# Side-chain changes in a minibinder against a Pseudonocardia cupin domain

The site on this Pseudonocardia cupin domain poses a problem of mixed chemistry. Its strands and loops place nonpolar side chains among acids, bases and exposed backbone groups, so a binder must cover greasy surface without stranding charges or hydrogen-bonding partners.

Target sequence: MSDDVRIDGFVRHRGGPDGSGLLLSSANVPEIQNCLGVATVPEGVVAERETVHVTGEVMYVAAGSGELRKRGESLPFRQGDAIFIPAGEWHSLANTGTGDLVSVFSFPHPARPVSESRPAG

Starting binder sequence: QLRRERRRVFRVMRLVLRNAPPRVRRRVRRLRRRLRRRLRRLMRKAAAGNISEQERQRAIRAMRRVVWKLYKPALEANADKSKAKQGPGFPGH

The predicted pose of the binder on its target:
Amino acid sequence: MSDDVRIDGFVRHRGGPDGSGLLLSSANVPEIQNCLGVATVPEGVVAERETVHVTGEVMYVAAGSGELRKRGESLPFRQGDAIFIPAGEWHSLANTGTGDLVSVFSFPHPARPVSESRPAG
Amino acid sequence: QLRRERRRVFRVMRLVLRNAPPRVRRRVRRLRRRLRRRLRRLMRKAAAGNISEQERQRAIRAMRRVVWKLYKPALEANADKSKAKQGPGFPGH
Repeated sequence: MSDDVRIDGFVRHRGGPDGSGLLLSSANVPEIQNCLGVATVPEGVVAERETVHVTGEVMYVAAGSGELRKRGESLPFRQGDAIFIPAGEWHSLANTGTGDLVSVFSFPHPARPVSESRPAG
Repeated sequence: QLRRERRRVFRVMRLVLRNAPPRVRRRVRRLRRRLRRRLRRLMRKAAAGNISEQERQRAIRAMRRVVWKLYKPALEANADKSKAKQGPGFPGH
């Protein structure tokens, strides 16, 4: 937050080295229509919970590899992949590679949309 | 696939309905009723093995169209919840 640079409506937010979460959203860009964030999943970590959102989500894998998991199925992915997660679909991430799994995500929404979570099966 | 898409669209509707103001909820309930009516015969045909591929794809497209129509209600649902936090954001996505 204190790291935001602002020039003529442009905003640059510089995230921390270990940061996960929203980087641009209505919290720092009031007129924003689509938020952007980063998720970093350490090696060997499998999310304990799965999530569902009222909107769709797009994701780009900036580093590492893993799986997008939903009950009964998985979708492997690696650095350079782009993924669409439909609204209403339960999902979770697993880091199945070496090193950090780093993904950039965005919702067509100014902040995290209405969401629910549940234990991963 | 038809059953999975049906579960998804009704789940999105449910998420909106839990979090939307009365005016938005009435609009979503109307969409839900129309979709249920349209799908009733098709789901019976699918269960009986009598649905054509063309009918199946038309039904899937109709359900996806409803999910698209729910985008504006989804934005309006969050506006009503600005003071009522749902807890910390879920990690990652």

The 93-residue binder lays its arginine-rich first helix along the target's V52, V54 and P86–W90 loop. Its third helix meets the target's P108 and H109, and its terminal H93 sits against the target's E57, M59, L93 and F105.

Every structure and every verdict on binding comes from computation, not measurement. Each round makes paired changes to the template, the best design so far, so neither change can be judged alone.

## Round 1: K81→W and S82→D

With K81→W and S82→D, the modelled complex seems more loosely bound. Neither binder loop position has a steady contact beforehand. The tryptophan only grazes the target's A111, the aspartate finds no partner, and binder R4 gains a salt bridge to target E89. These contacts do not explain the decline.

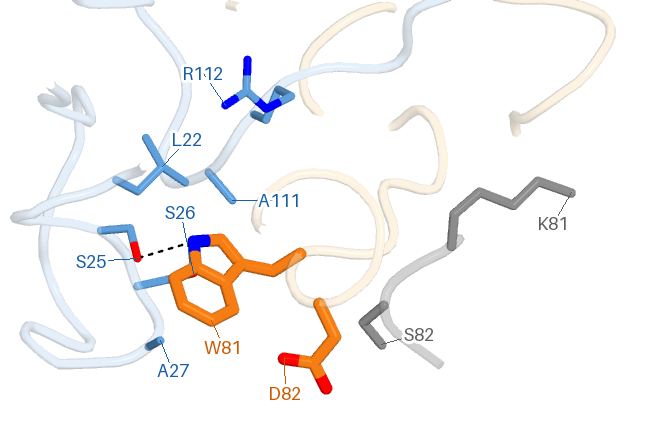
K81→W and S82→D near target A111 and R112, with the old binder laid onto the new pose (old side chains gray, new ones orange, target residues blue). Each close-up shows one of several predicted models, with close polar atoms joined by dashes; the text follows the consensus of the predictions, so the two can differ.

## Round 2: Y71→R and H93→F

Compared with the template, Y71→R and H93→F produce looser predicted binding. Binder Y71 rests on the target's P108 and hydrogen-bonds to its backbone; arginine does neither. Phenylalanine keeps nonpolar contact with target M59 and L93 but gives up the histidine's hydrogen bond to E57. Losing the tyrosine's anchorage is a plausible cost.

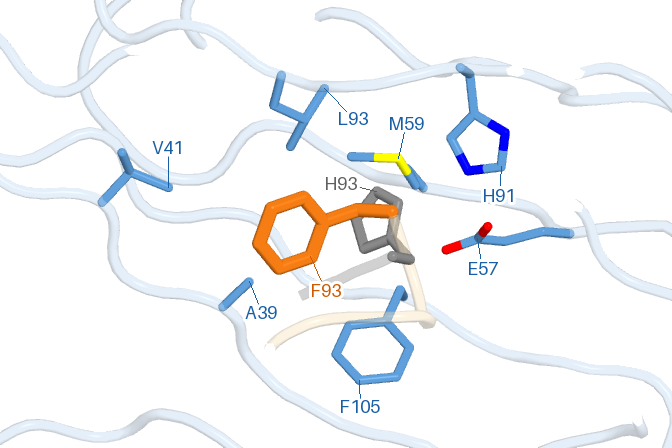
H93→F among target A39, V41, E57, M59 and L93.

## Round 3: L15→Y and F90→N

Following L15→Y and F90→N, predicted binding is reduced and the binder adopts a different pose. Its L15, in the first helix, lies against target V52, V54 and E116, whereas tyrosine ends up at G16 and P17. Asparagine loses the contacts of binder F90 with target T51, R112 and S117. The tyrosine ring may fit the leucine's site poorly.

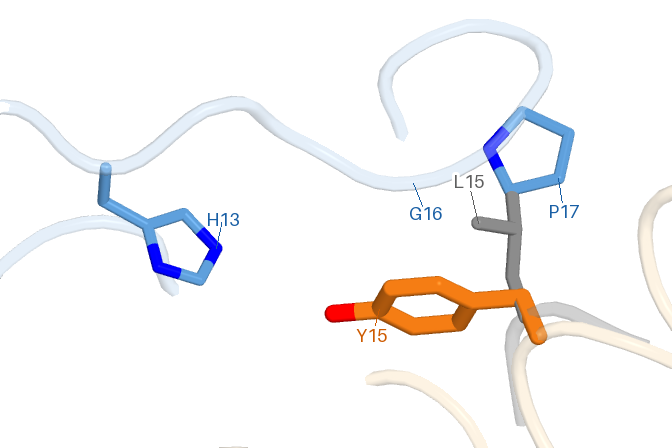
L15→Y near target G16 and P17, with the old binder laid onto the new pose.

## Round 4: R4→D and R11→N

The predicted affinity conferred by R4→D and R11→N exceeds that of the template, and both changes are carried forward. Asparagine preserves the arginine's hydrogen bond to the target's G88 backbone while leaving W90. Aspartate removes a like-charge approach to target K70, but turns a salt bridge with E73 into another like-charge pairing. Binder R8 now bridges to target E89. Trimming the first helix's positive charge may help, though the contact changes are mixed.

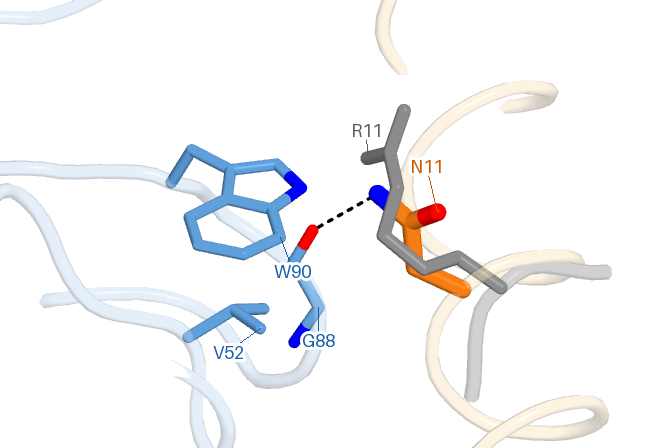
R11→N beside target V52, G88 and W90.

## Round 5: A74→D and Q86→M

Against the template, the variant with A74→D and Q86→M loses on predicted affinity, and its pose shifts. Binder position 74, in the third helix, still touches target V54, but now sets a carboxylate against a nonpolar group, probably at a cost in desolvation. Loop position 86 merely trades a glancing contact with target L22 for one with R112.

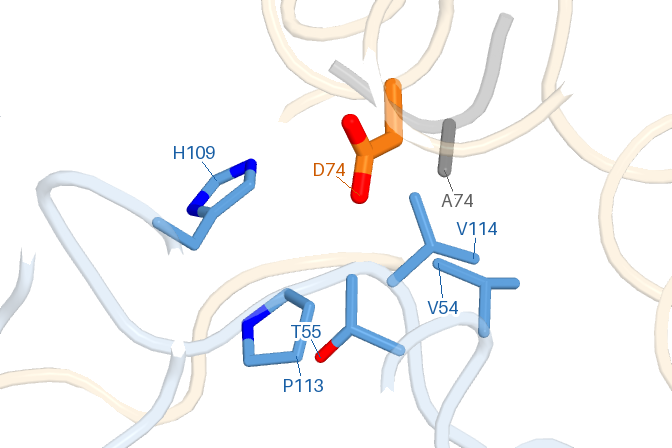
A74→D near target V54, T55 and H109.

## Round 6: N11→E and Q86→L

With N11→E and Q86→L, the modelled complex seems about as tightly bound, and the template stays. Glutamate still lies against target G88 but hydrogen-bonds to W90 instead of the G88 backbone, possibly an even exchange. Leucine makes no steady contact where glutamine made only a marginal one.

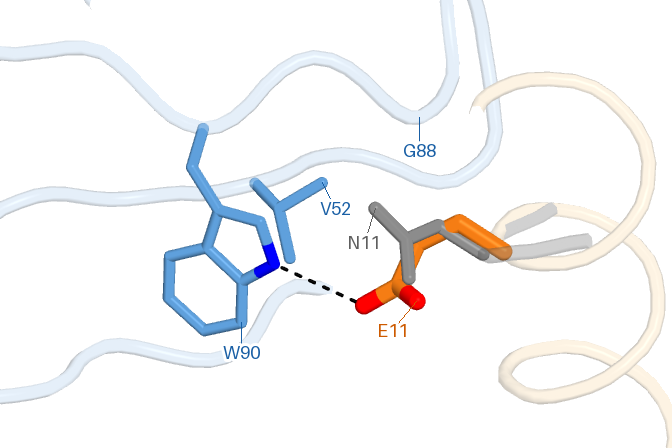
N11→E beside target G88 and W90.

## Round 7: V12→K and K85→R

V12→K and K85→R produce much looser predicted binding than the template, and no reliable pose emerges. Binder V12 sits against target A87 in the template, while K85 has no steady partner. A long, charged lysine at that small nonpolar contact is the likelier problem, though there are no dependable new contacts to confirm it.

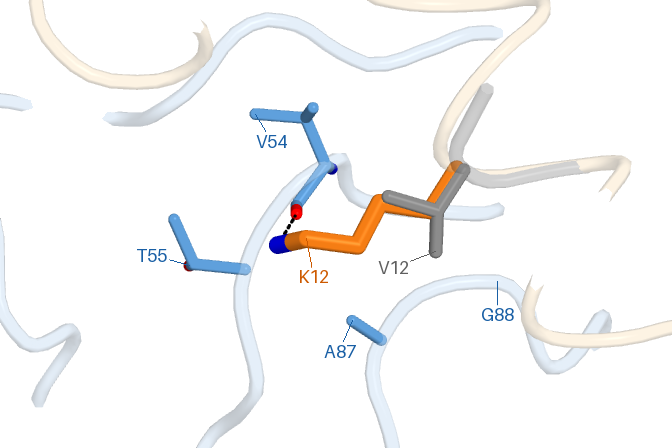
V12→K with target V54, A87 and G88.

## Round 8: L15→A and L75→T

Following L15→A and L75→T, predicted binding is reduced and the pose shifts. Binder L15 spans target V52, H53, V54, V114 and E116; alanine reaches only E116. Threonine, in the third helix, adds hydrogen bonds to the target's H109. These apparently fail to repay the lost nonpolar coverage.

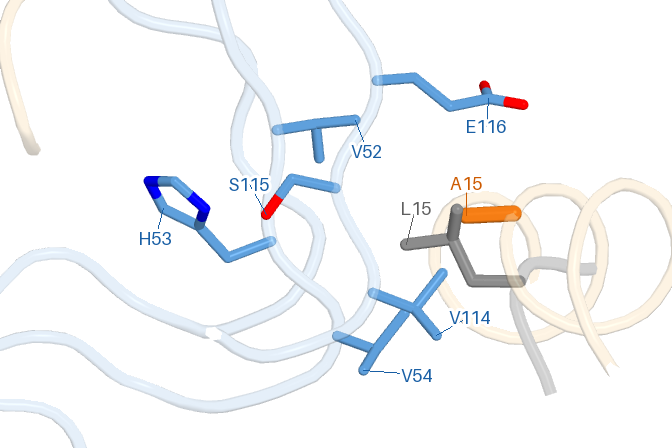
L15→A facing target V52, V54, V114 and E116.

## Round 9: R8→V and L15→I

The predicted affinity conferred by R8→V and L15→I trails far behind the template's, with no trustworthy pose. Valine cannot reproduce the salt bridge from binder R8 to target E89. Isoleucine keeps leucine's size but branches nearer the backbone, which may suit both the helix and the target's V52–V54 surface less well.

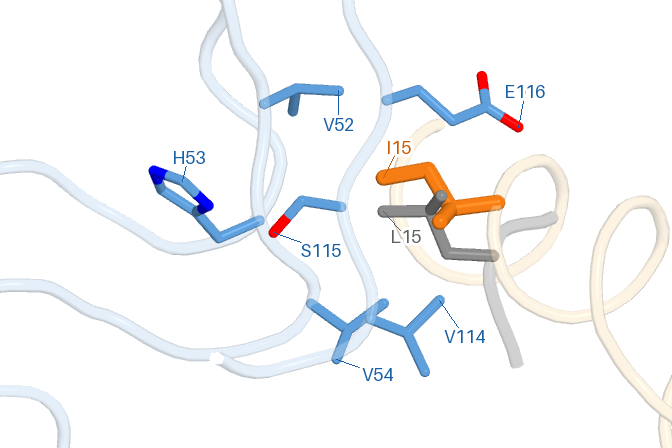
L15→I with target V52, H53, V54 and E116.

## Round 10: A84→L and F90→Q

Against the template, the variant with A84→L and F90→Q roughly ties on predicted affinity and is not kept. Leucine brushes target R112 where alanine had no steady contact. Glutamine gives up the phenylalanine's contact with R112 and just reaches S117. An aromatic ring at this binder loop position therefore looks dispensable in this template.

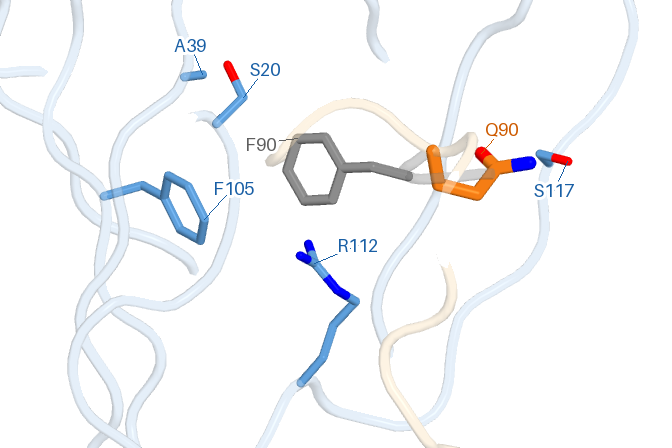
F90→Q near target R112 and S117.

## Round 11: A74→R and S82→I

With A74→R and S82→I, the modelled complex seems more loosely bound, in a shifted pose. Arginine loses the alanine's contact with target V54, and binder L75 leaves target H109. Position 82 remains unengaged. Together with round 5, this suggests that binder position 74 suits a small, uncharged residue.

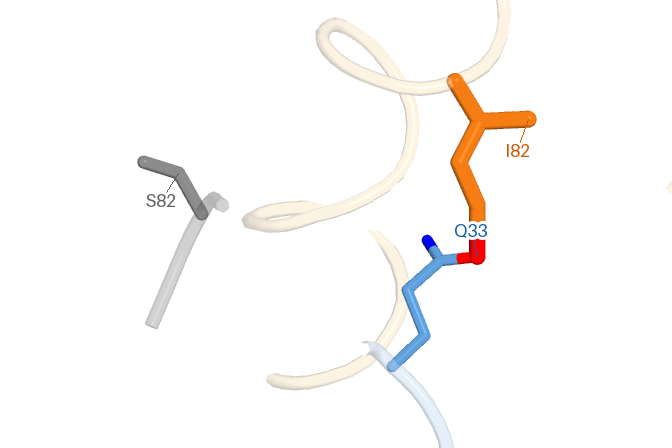
S82→I with target Q33, the old binder being laid onto the new pose.

## Round 12: L15→H and Y71→M

Compared with the template, L15→H and Y71→M produce much looser predicted binding, and the binder cannot be placed with confidence. Histidine brings a polar ring to the position covering target V52 and V54. Methionine lacks the ring and hydroxyl that tyrosine offers at target T55 and P108. Disturbing both helices' contacts at once may explain the size of the drop.

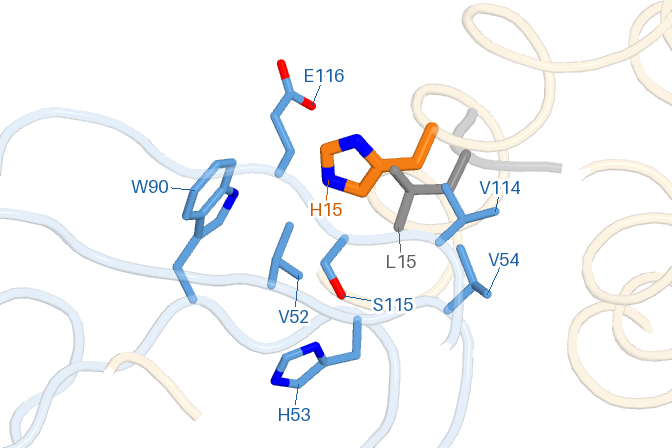
L15→H with target V52, H53, V54 and V114.

## Round 13: P22→R and L75→F

Following P22→R and L75→F, predicted binding is reduced. Binder position 22, in the second helix, has no steady contact in either form. Phenylalanine retains target H109 and adds P110, but binder H93 loses its hydrogen bond to the target's H53 backbone and its packing against E57 and L93. The local gain may come at the expense of the tail's fit.

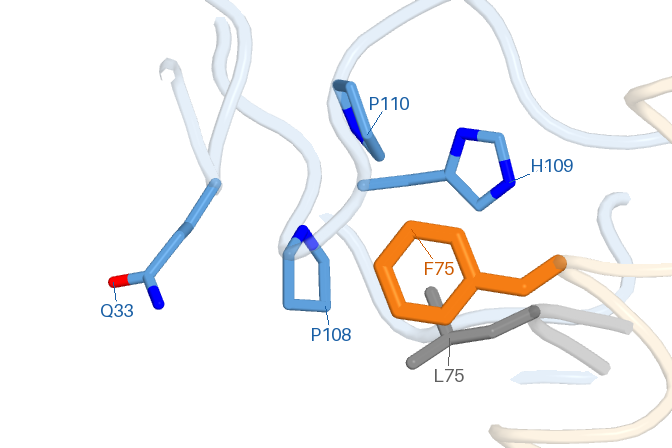
L75→F beside target P108, H109 and P110.

## Round 14: R7→D and H93→P

The predicted affinity conferred by R7→D and H93→P exceeds that of the template, and both changes are retained. Aspartate, in the first helix, converts a like-charge encounter with target R71 into a salt bridge. Proline forfeits hydrogen bonds to target E57 and S103, but nestles against A39, L93 and F105, with backbone hydrogen bonds to H53 and H91. Better charge matching and a compact, rigid terminus could each contribute.

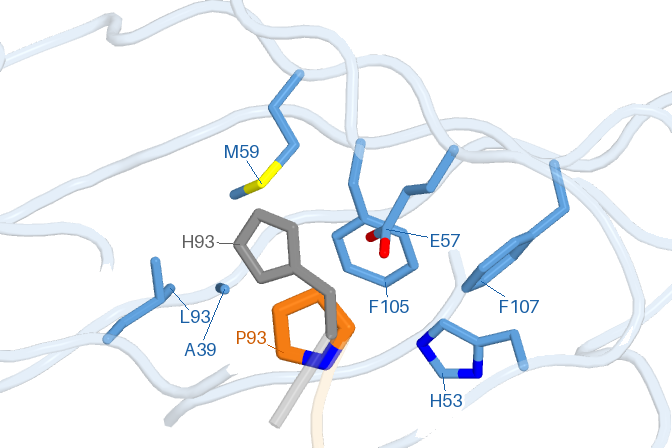
H93→P among target A39, H53, L93 and F105.

## Round 15: R8→M and F90→Y

Against the template, the variant with R8→M and F90→Y loses on predicted affinity. Methionine stays against target P86 and G88 but cannot form the arginine's salt bridge to E89. Binder F90, which in this template touches target S20, G21 and F105, gives way to a tyrosine that only skims R112. Either loss could matter.

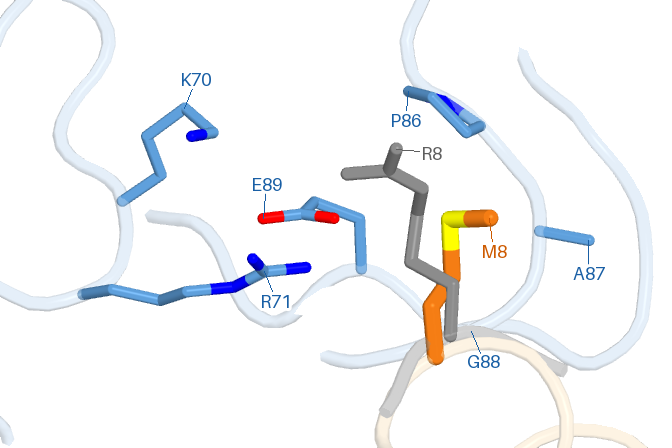
R8→M beside target P86, G88 and E89.

## Round 16: D4→Q and V12→L

With D4→Q and V12→L, the modelled complex seems far more loosely bound. Binder D4 pairs with target K70 in the template; glutamine replaces that salt bridge with hydrogen bonds to the target's R71 and E73. Leucine reaches target V54 as well as A87. However, binder R8 loses its bridge to target E89, and binder Y71 its hydrogen bond to P108. Extra bulk at position 12 may unseat neighboring contacts.

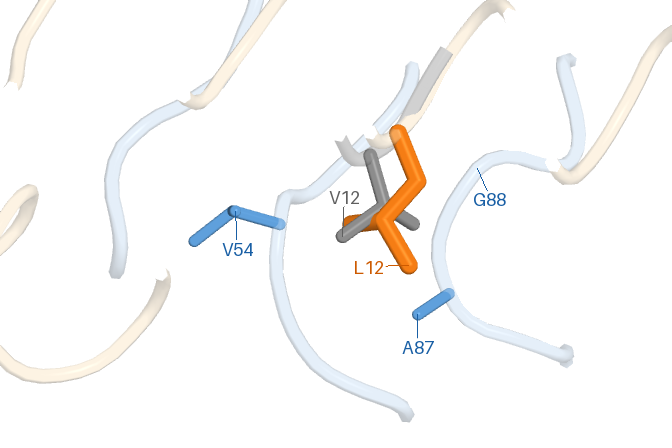
V12→L near target V54, A87 and G88.

## Round 17: L75→M and A79→R

L75→M and A79→R produce looser predicted binding than the template. Leucine's packing against target H109 becomes faint methionine contact with T55, P108 and H109, while arginine loses the alanine's slight touch on V114. New contacts from binder N78 to target H109, P113 and V114 apparently do not compensate.

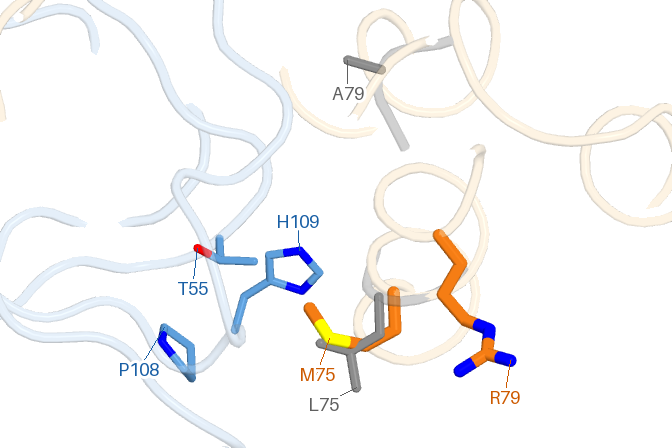
L75→M and A79→R with target T55, P108 and H109.

## Round 18: L15→M and A59→G

Following L15→M and A59→G, predicted binding is enhanced, and the pair is carried forward. Methionine covers target V52, H53, V54 and E116 as leucine does, though it no longer reaches V114. Binder position 59, in the third helix, has no steady contact before or after. A flexible, unbranched chain may settle better on these strands, but the contacts alone do not explain the gain.

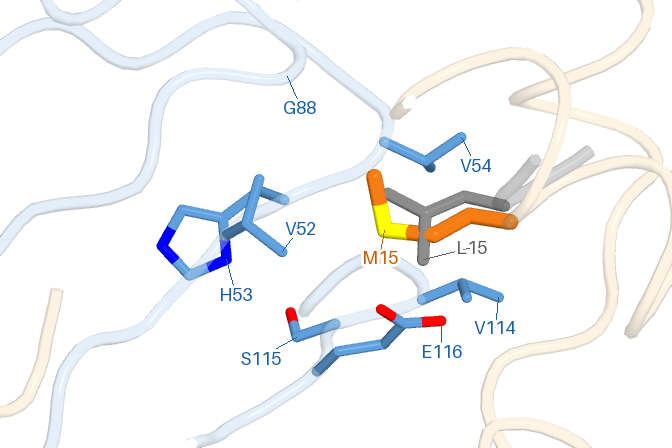
L15→M against target V52, H53, V54 and E116.

## Round 19: N19→I and Q86→W

The predicted affinity conferred by N19→I and Q86→W falls far below that of the template. Isoleucine keeps the asparagine's contact with target V114, and tryptophan engages G21, L22 and F105 from a previously unengaged loop position. Binder Y71, however, loses its hydrogen bond to the target's P108 backbone. That may contribute, but it hardly accounts for so large a decline.

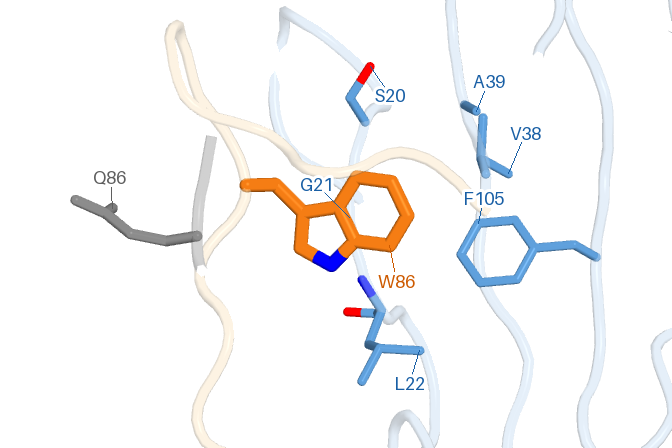
Q86→W near target G21, L22 and F105, with the old binder laid onto the new pose.

## The resulting design

The best design overall comes from round 18 and carries R4→D, R7→D, R11→N, L15→M, A59→G and H93→P. It is predicted to bind far better than the starting design, with a confidently modelled interface.

Final binder sequence: QLRDERDRVFNVMRMVLRNAPPRVRRRVRRLRRRLRRRLRRLMRKAAAGNISEQERQRGIRAMRRVVWKLYKPALEANADKSKAKQGPGFPGP

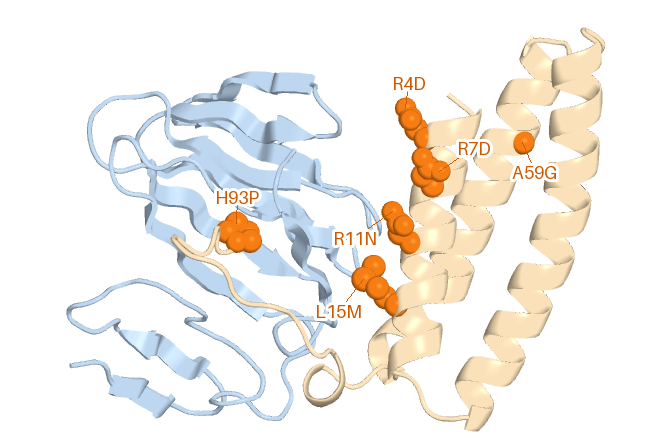
The whole final complex, with the target pale blue, the binder pale orange and side chains that differ from the start shown as orange spheres.

## What the target wants from a binder

In the binder's first helix, the predictions favor methionine at position 15 over the target's V52–V54 surface, with leucine also serviceable, and a compact valine at 12 against A87. Arginine at 8 pairs with target E89, and a polar residue at 11 hydrogen-bonds to G88 or W90. Binder R14 and R18 bridge to target E116, and N19 rests on V114. Aspartates at 4 and 7, near the target's K70 and R71, are favored over arginines, although neither shows a steady contact in the final model.

In the third helix, the predictions favor tyrosine at 71 against target P108, alanine at 74 against V54 and leucine at 75 against H109. At the terminus they favor proline at 93, packed against the target's A39, M59, L93 and F105 and hydrogen-bonded through its backbone.

Since all changes come in pairs, these preferences remain inferences. The predictions argue against charge at binder position 74, charge or added bulk at 12, rings or shortened or β-branched side chains at 15, and removal of R8 or Y71. Larger nonpolar residues in the loop at positions 81–86 bring no predicted gain, even when they add contacts.